The surface that this minibinder covers on its target, a bacterial IraD/Gp25-like domain-containing protein, takes in a helix bearing glutamates and a tyrosine, a strand rich in aromatic side chains, and a stretch near the N-terminus. The binder, 93 residues long, meets it mainly with its second helix and third strand.

Target sequence: MATQRDFLGIGWKFPLQVNAAGRIAQARHEQRIEEGIYLVLATAKGERPMLPEFGCGIHDLVFEPNNPRTVARAVQAVREGLTRYEPRIDVLDVSASAAPERENLLLIRVSYRIRANNAIGNLVYPFYIREAG

Starting binder sequence: PSDEEIAEEIARRILEEVEKDPLFKDVEVEVKVLFEGGIFKVRSEIKKFKDKNMSLRKKNKVVPRLIKIEYKVLREFGDRAPPGIKGELQILD

A model of the two together, with the target as the first chain:
Amino acid sequence: MATQRDFLGIGWKFPLQVNAAGRIAQARHEQRIEEGIYLVLATAKGERPMLPEFGCGIHDLVFEPNNPRTVARAVQAVREGLTRYEPRIDVLDVSASAAPERENLLLIRVSYRIRANNAIGNLVYPFYIREAG
Amino acid sequence: PSDEEIAEEIARRILEEVEKDPLFKDVEVEVKVLFEGGIFKVRSEIKKFKDKNMSLRKKNKVVPRLIKIEYKVLREFGDRAPPGIKGELQILD
């Protein structure tokens, strides 16, 4: 594999380039928000006993058939979880697509705006579901 | 230390944290760090899930945990590693 190919539709948002204290603080804030988004997405409801509603309902779908209805439910679950539990952002868009040649892997794409500075963020959450076979 | 030496140290520190984390016991990860355009860019690959019976719940935590580790390590370097991480993820089974 000598080909320089780092993404197959999967990637992180590139933070702002910084070399000053103010820009460092902004980039740290953006990093913390991204960590918060991933925390919500990766947490199943009920996983945190003291906060059973915290998290994302997408994990209830891992054993559902891989079809457009299940994908639509995953997108909605992500939107609901982030809207409810990540107050530092406005959710602009949530979409999903199958990874190339990997029917058990959905690439969940989230576009968001950071409320504090109106910066636009994008991230991908790779979501594994049960293989049909 | 040169920017290349700092990049290598960052990569080593990330791998150290990955090796300590129980979630990655059965996950093979490669990490490369490059200094380009005045920022350190972290490139990570999930090469393999070594346990075919790894639960979906655990698989779905791997990328978020890796990102958390990478940001934690970069923050430890403070002003030596200006924030501006570009994360590149490649998922291989």
């Amino acid at each position: 594999m000598a080909t320089q190919r780092d993404f197959l539709g999967i990637g992180w948002k590139f933070p702002l380039q910084v070399n000053a204290a103010g820009r460092i603080a902004q980039a740290r804030h953006e990093q913390r928000i991204e960590e918060g988004i991933y925390l919500v997405l990766a947490t199943a409801k009920g996983e945190r006993p003291m906060l059973p509603e915290f998290g994302c309902g997408i994990h209830d779908l891992v054993f559902e058939p891989n079809n457009p209805r299940t994908v639509a439910r995953a997108v909605q679950a992500v939107r609901e979880g982030l809207t409810r539990y990540e107050p530092r952002i406005d959710v602009l868009d949530v979409s999903a697509s199958a990874a190339p040649e990997r029917e058990n892997l959905l690439l969940i794409r989230v576009s968001y705006r950071i409320r504090a500075n109106n910066a636009i963020g994008n991230l991908v959450y790779p979501f594994y579901i049960r293989e049909a076979g | 230390p040169s920017d290349e030496e700092i990049a290598e140290e960052i990569a080593r520190r990330i791998l150290e944290e990955v090796e300590k984390d129980p979630l990655f016991k059965d996950v093979e990860v490669e990490v490369k760090v490059l200094f380009e355009g005045g920022i350190f860019k972290v490139r990570s690959e999930i090469k393999k899930f070594k346990d075919k019976n790894m639960s979906l719940r655990k698989k779905n935590k791997v990328v978020p945990r890796l990102i958390k580790i990478e940001y934690k390590v970069l923050r430890e370097f403070g002003d030596r590693a200006p924030p501006g991480i570009k994360g590149e993820l490649q998922i291989l089974d």

All the structures here are computational predictions, and every effect is calculated from the modelled interface rather than measured. Each mutant is built on the best design so far, called the template, and compared with it. The starting binder is the first template.

The first mutant combines Ile39Val and Glu88Phe. The binder's Ile39, in the second strand, rests on target Gln17, while its Glu88, in the third, lies against target Phe7 and the similarly charged Asp6. Judged against the template, the mutant's predicted hold on the target is looser. Neither new side chain finds a lasting partner, the binder shifts, and its Lys61 loses its polar links to the target. Relieving a charge repulsion may not make up for that, though the two substitutions cannot be judged separately.

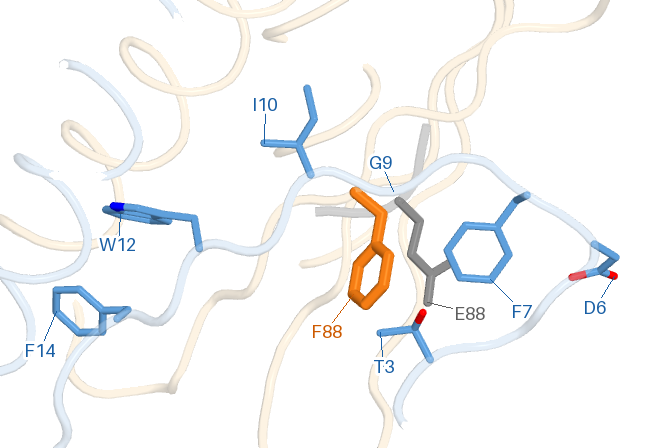
Glu88Phe near target Asp6, Phe7 and Trp12, with the old side chain in gray, the new one in orange and target residues in blue. The close-ups each come from a single predicted structure, whose polar contacts are dashed; the text counts only contacts that most of the models share.

Lys61Val changes that lysine in the second helix, which forms a salt bridge with target Glu47 and a hydrogen bond to the backbone of target Ala42. The mutant is predicted to be a worse binder than the template. Valine makes no stable contact, and the binder moves, drawing its Pro64 off target Tyr38 and Tyr125. A short, uncharged side chain probably cannot anchor this pose as lysine does.

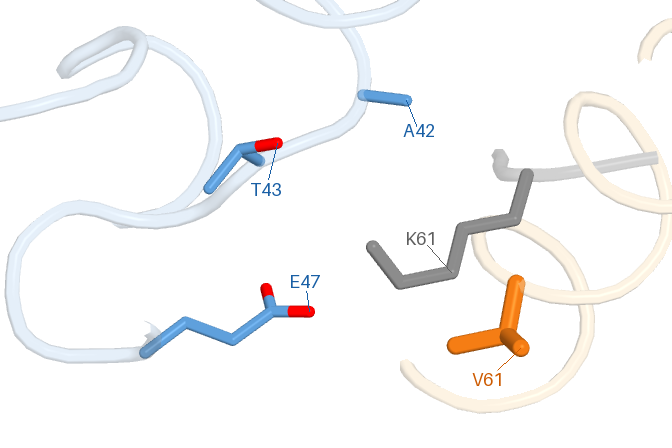
Lys61Val beside target Ala42, Thr43 and Glu47.

Lys61Arg keeps the positive charge facing target Glu47. It comes with Asp79Glu, at a binder loop residue that only grazes target Ile24. In this mutant, the modelled interaction with the target is weakened. Neither replacement holds a contact, and the pose shifts again. Charge alone may be insufficient at position 61, since arginine differs in reach and shape, but the loop substitution could also be responsible.

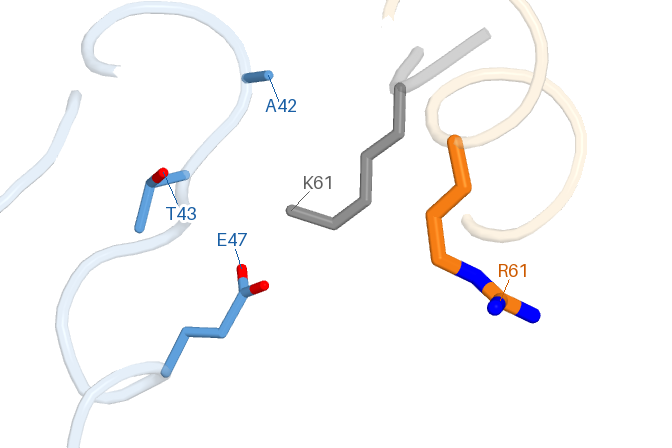
Lys61Arg beside target Ala42, Thr43 and Glu47.

Next come Ala7Val and Pro64Gly. The binder's Ala7, in the first helix, has no regular contact with the target, whereas its Pro64, in the second, sits against target Tyr38, Ala42 and Tyr125. The predicted hold is firmer, and this mutant becomes the template, carrying both substitutions forward.

Glycine only brushes target Ala42 and Tyr125, but the binder settles differently. Its Ile67 reaches target Tyr125, its Tyr71 meets target Tyr38, and its Asp79 forms a salt bridge with target Arg28. In exchange, binder Ile39 leaves target Gln17, and hydrogen bonds from binder Asn60 and Lys61 to target Tyr125 and Ala42 disappear. Removing the rigid proline ring plausibly lets the helix reseat, although a contribution from Val7 cannot be excluded.

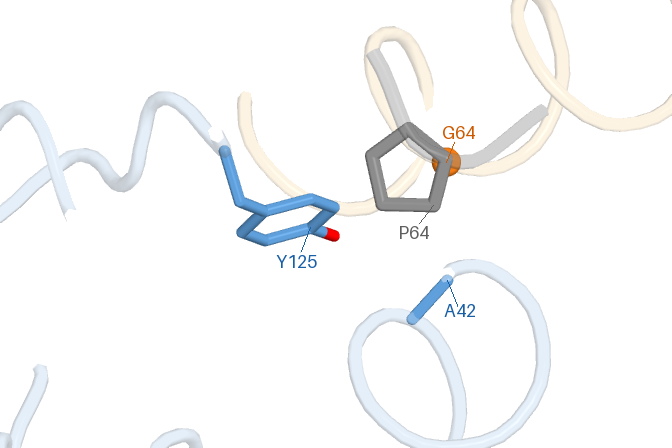
Pro64Gly with target Ala42 and Tyr125, the old binder laid onto the new pose.

Leu56Asp puts a charge near the start of the second helix, where the leucine nestles among target Val62, Tyr128, Ile129 and Arg130. The mutant is expected to bind less well than the new template. Aspartate stays against Tyr128 and hydrogen-bonds to the backbone of Arg130, but gives up Val62 and Ile129. The added bond apparently does not repay the lost hydrophobic packing.

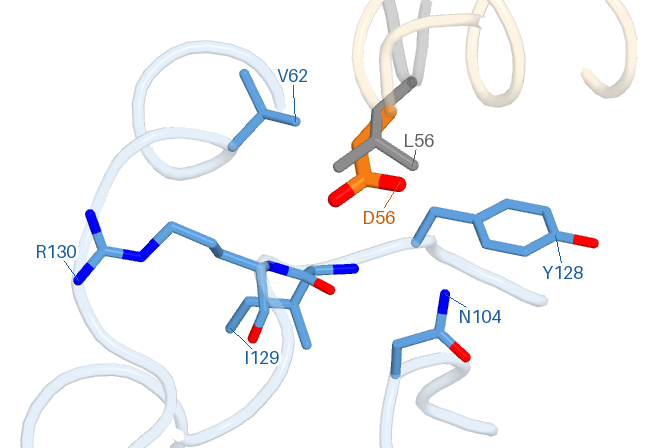
Leu56Asp among target Val62, Tyr128, Ile129 and Arg130.

Phe49Arg and Asp79Lys arrive together. Binder Phe49, in the second strand, leans on target Tyr128, and binder Asp79 pairs with target Arg28. The computed interaction is greatly weakened. Neither new residue engages the target, and the binder slides into a pose in which its Val42 pairs with the backbone of target Ile10. Losing an aromatic contact and setting a positive charge opposite arginine are both likely costs, in unknown proportions.

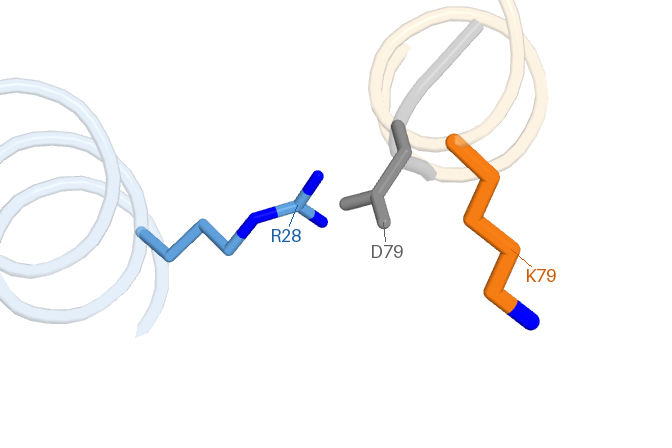
Asp79Lys with target Arg28.

Gly87Trp and Ile91Gln both alter the third strand. The glycine lightly touches target Ile10, and the isoleucine fits against target Leu105, Pro126 and Tyr128. The predicted hold is neither firmer nor looser, so the template stays. Tryptophan skims target Glu34 and Tyr38, and glutamine skims target Arg102. In the shifted pose, binder Arg57 gains a contact with target Phe63, and the backbone of binder Asp79 bonds to target Arg28. Such gains may offset the lost isoleucine packing, so an even result need not mean that each substitution is harmless.

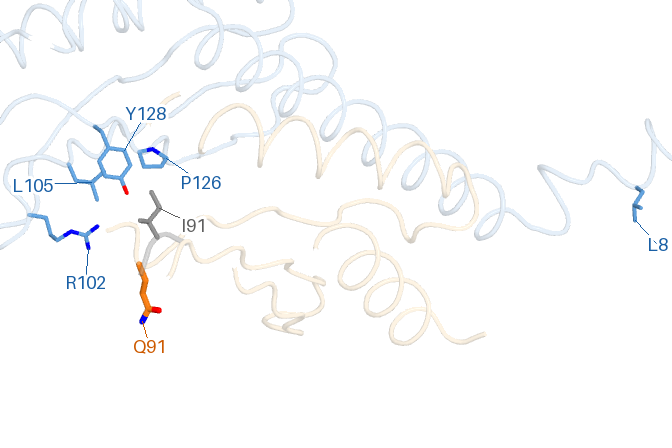
Ile91Gln near target Arg102, Leu105, Pro126 and Tyr128.

Asn60Phe replaces a second-helix residue that lies against target Phe127 and Tyr128 and hydrogen-bonds to the backbone of the latter. The mutant is predicted to be a far worse binder. The ring touches more of the target, adding Ile58, His59, Val62 and Tyr125, but the hydrogen bond is gone and binder Leu56 loses target Val62. Phenylalanine probably covers a backbone group without satisfying it, while crowding a useful neighbour.

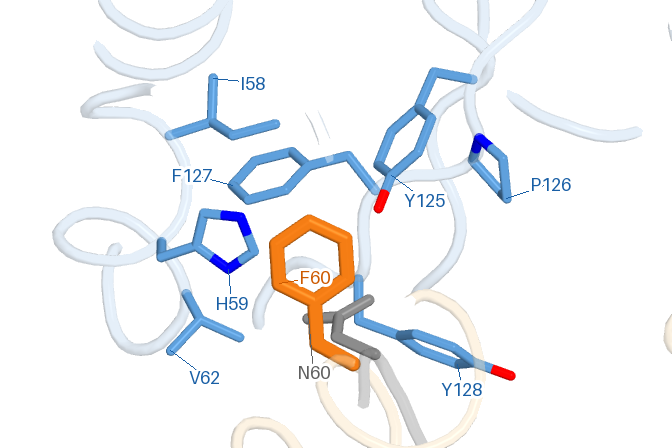
Asn60Phe among target His59, Val62, Tyr125, Phe127 and Tyr128.

Leu74Ala trims a residue late in the second helix that has only a glancing contact with target Gln31. The modelled interaction is preserved, and the template is unchanged. Alanine sits against target Trp12 and Phe14, while binder Gly87 and Ile85 make backbone hydrogen bonds with those same residues. The smaller side chain seems to make room for this part of the target, though the contacts do not explain why no net gain follows.

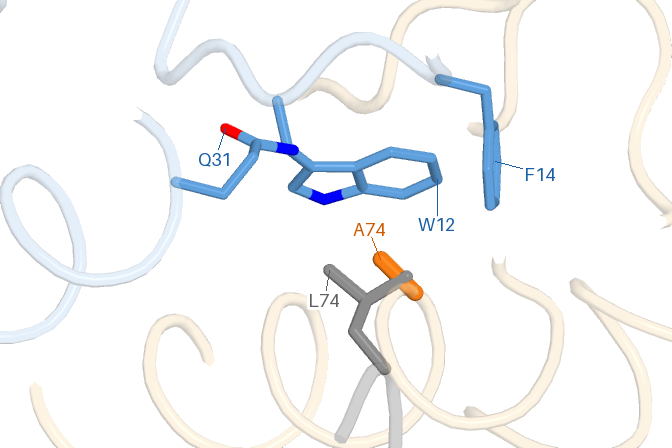
Leu74Ala with target Trp12, Phe14 and Gln31.

Gln90Glu turns an amide into an acid in the third strand, where the glutamine rests on target Leu8. The mutant is expected to be about as good a binder as the template and is not kept. Glutamate has no persistent partner, which suggests that the contact with Leu8 is worth little.

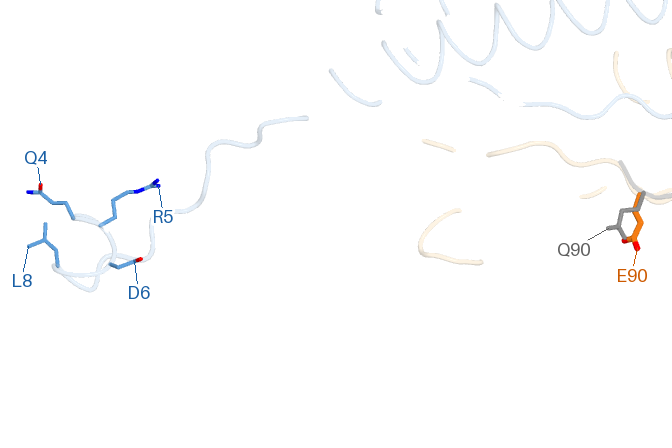
Gln90Glu near target Arg5, Asp6 and Leu8.

Lys59Glu reverses the charge of a second-helix residue lying along target Tyr128. The predicted interaction is weakened. Glutamate still touches the tyrosine, and binder Leu56 and Arg57 even gain contact with target Phe63, so the contacts do not account for the loss. One possibility is that the electron-rich ring prefers lysine's long, positively charged side chain.

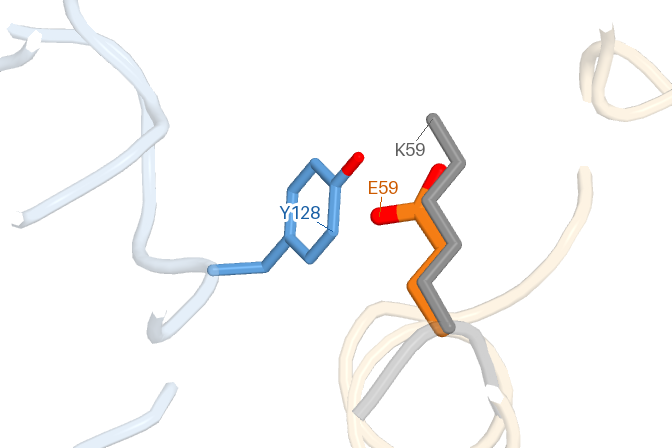
Lys59Glu beside target Tyr128.

Ile39Met is paired with Lys86Met. Binder Ile39 has no settled target contact in this template, while binder Lys86, in the third strand, lies against target Lys13 and Phe14. The computed hold is about as firm as that of the template, which is retained. Met39 remains unengaged, and Met86 just grazes target Trp12 and Lys13. Neither position appears to bear much load in this pose.

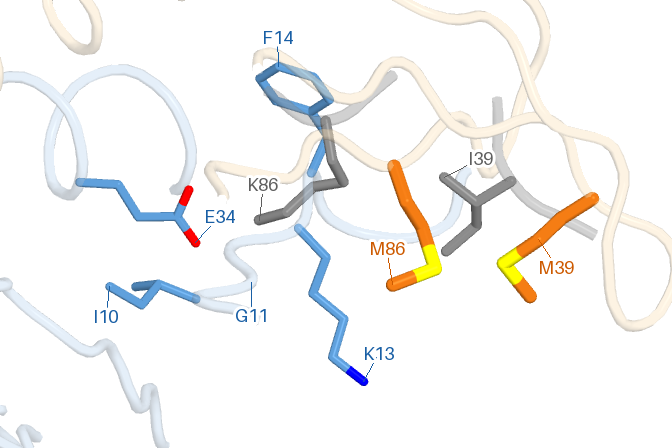
Lys86Met and Ile39Met, with target Ile10, Gly11, Lys13, Phe14 and Glu34.

Pro83Met and Gln90Phe replace a loop proline with no consistent target contact and the glutamine that meets target Leu8. The mutant is predicted to bind about as well as the template and is set aside. Methionine reaches target Val18, and phenylalanine spreads over target Phe7, Leu8 and Gly9. As with Leu74Ala, extra contact with the target's N-terminal stretch seems to bring little.

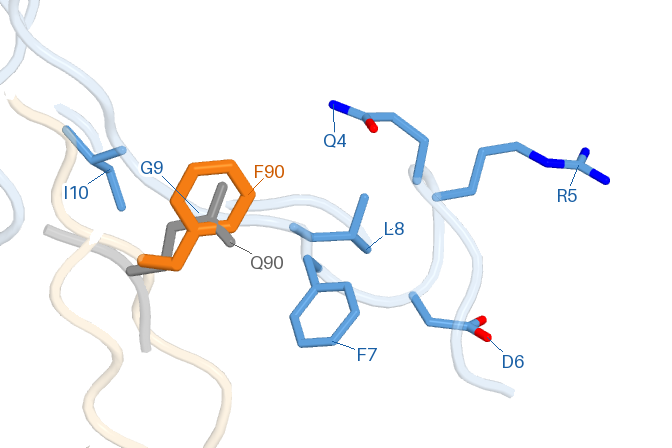
Gln90Phe near target Asp6, Phe7, Leu8 and Gly9.

Ile39Leu and Lys86Arg are conservative substitutions of the unengaged isoleucine and of the lysine beside target Lys13 and Phe14. The modelled interaction is preserved, and neither is carried forward. Leucine finds no partner, arginine rests on target Gly11, and binder Arg57 meets target Phe63. This again suggests that both positions are tolerant.

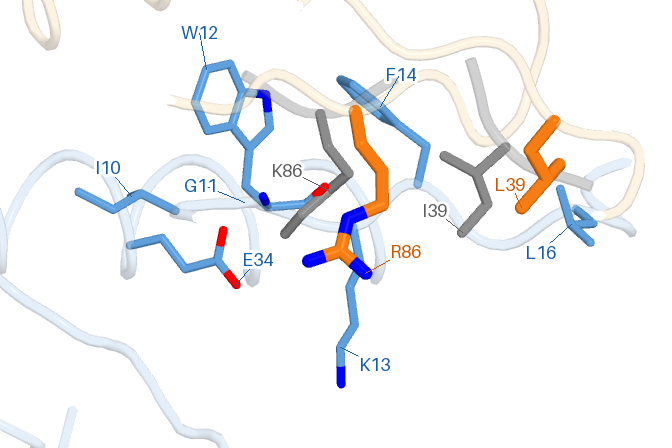
Lys86Arg and Ile39Leu, with target Gly11, Trp12, Lys13, Phe14 and Glu34.

Tyr71Glu removes a ring from the second helix that sits against target Gln31, Glu35 and Tyr38 and hydrogen-bonds to target Glu34. Compared with the template, the predicted hold is looser. Glutamate keeps only the contact with Glu35. It probably suffers both from covering less of the target helix and from bringing a negative charge to an acidic patch.

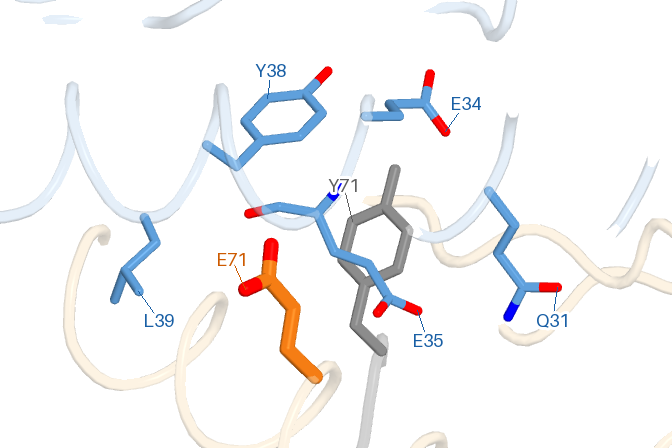
Tyr71Glu among target Gln31, Glu34, Glu35 and Tyr38.

Asp79Trp changes only the loop aspartate that forms the salt bridge with target Arg28. The mutant is predicted to be a much worse binder. Tryptophan hardly meets the arginine, the pose shifts, and binder Asp93 loses its backbone hydrogen bond to target Arg102. Together with the mutant containing Asp79Lys, this points to the charge pair as an anchor of the template's pose, although tryptophan's bulk may add to the damage.

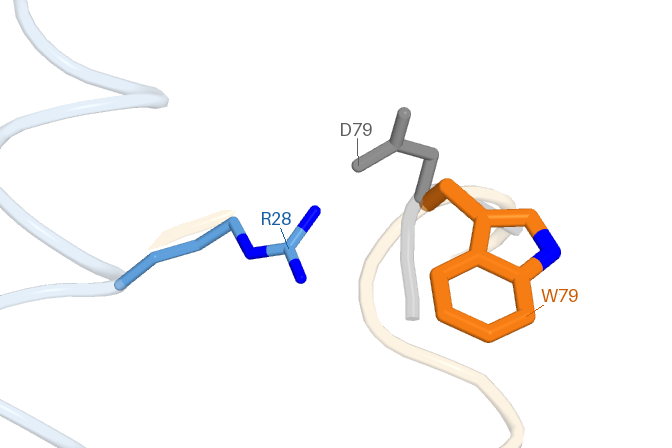
Asp79Trp with target Arg28.

Tyr71Phe removes the hydroxyl that bonds to target Glu34, and Glu88Arg reverses a third-strand charge that now only brushes target Ile10. The computed interaction is preserved, leaving the template in place. Phenylalanine lies against target Glu35, Tyr38 and Leu39, and arginine grazes target Glu34. As the pose shifts, the binder's loop gains backbone hydrogen bonds to target Arg28, while its Val63 leaves target Pro126. Set beside Tyr71Glu, this suggests that the ring matters more than the hydroxyl, though the accompanying changes could mask a cost.

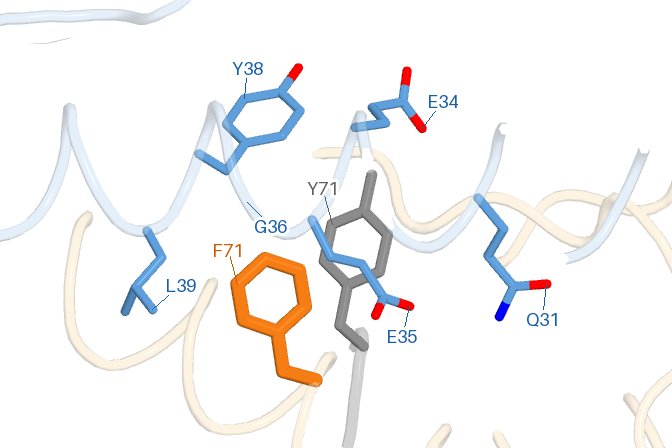
Tyr71Phe among target Glu34, Glu35, Tyr38 and Leu39.

Lys86Leu replaces the lysine against target Lys13 and Phe14, and Leu92Asp replaces a leucine near the binder's C-terminus that lightly touches target Arg102. The predicted hold is neither firmer nor looser, and the template stands. Leu86 has no lasting contact, and Asp92 remains at the fringe of Arg102 without forming a salt bridge. Opposite charges presumably need a suitable geometry before they help.

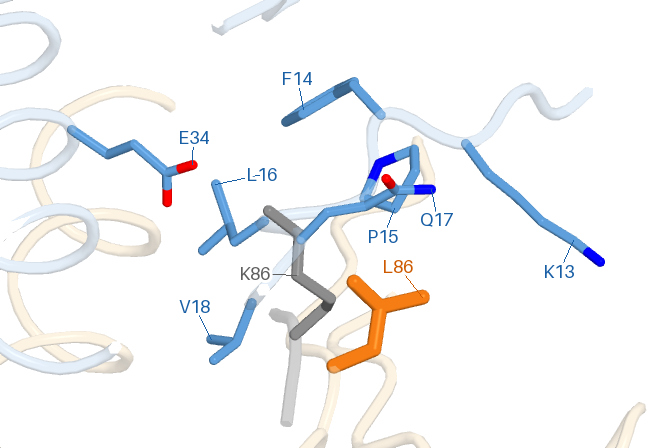
Lys86Leu near target Lys13, Phe14, Leu16 and Glu34.

Gly87Leu adds a side chain to the third-strand glycine that skims target Ile10. The mutant is predicted to be a far better binder and becomes the template. The leucine itself makes no stable contact with the target. The gains lie elsewhere, as binder Arg57 meets target Phe63, binder Lys68 meets target Ala42, and the backbone of binder Asp79 bonds to target Arg28.

The effect is therefore probably indirect, with leucine steadying the strand or its fit against the rest of the binder. Tryptophan at this position brought some of the same contacts without a net gain, perhaps because of its bulk or because it came with Ile91Gln. Contacts alone do not explain the size of the improvement.

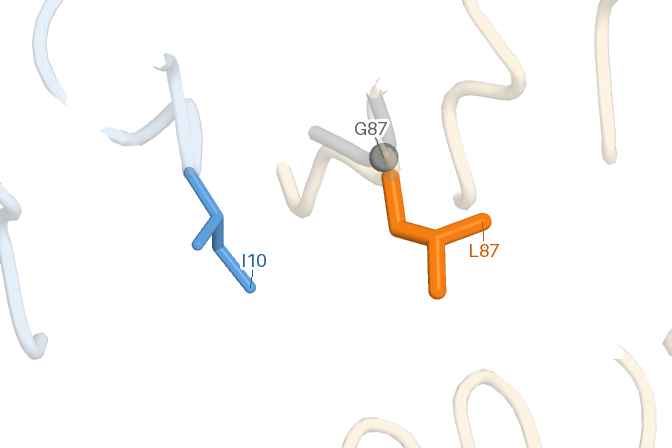
Gly87Leu with target Ile10.

This last template is the best design overall. It carries Ala7Val, Pro64Gly and Gly87Leu, and is predicted to bind far better than the starting design, with a confidently modelled interface.

Final binder sequence: PSDEEIVEEIARRILEEVEKDPLFKDVEVEVKVLFEGGIFKVRSEIKKFKDKNMSLRKKNKVVGRLIKIEYKVLREFGDRAPPGIKLELQILD

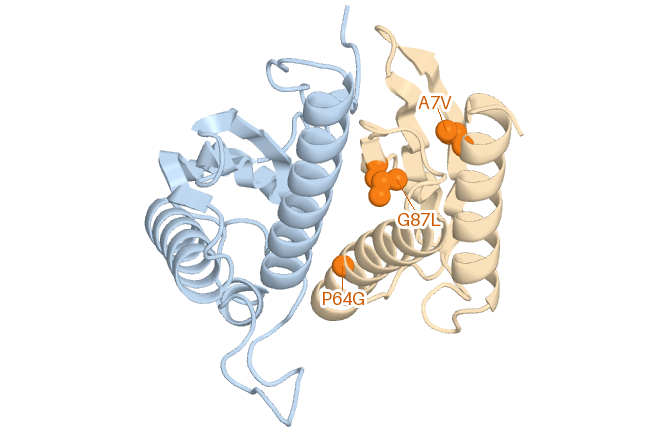
The final complex, with the target in pale blue, the binder in pale orange and the side chains that differ from the start as orange spheres.

Against this target, the predictions favor a binder whose second helix spans the aromatic strand and the acidic helix. Around target Tyr128, they favor a hydrophobic leucine at binder position 56, lysine over glutamate at 59, and a compact asparagine at 60 that can bond to the target backbone. Binder Phe49 and Ile91 complete this cluster, though neither is tested alone. Farther along, the preference is for an aromatic ring at 71 against target Glu35 and Tyr38, and for aspartate at 79 opposite target Arg28. In the final model, binder Lys68, Arg75 and Lys86 also pair with target Glu47, Glu35 and Glu34, respectively. Binder Lys61 matters in the starting pose but is no longer the partner of Glu47.

The predictions also favor residues that seem to help the binder seat itself: leucine at 87 and, in company with Val7, glycine at 64. Binder positions 39, 74, 83, 86, 90 and 92 accept the substitutions tried on the intermediate template without predicted benefit. The choices to avoid are acids at 56, 59 or 71, a bulky ring at 60, and loss of the negative charge at 79.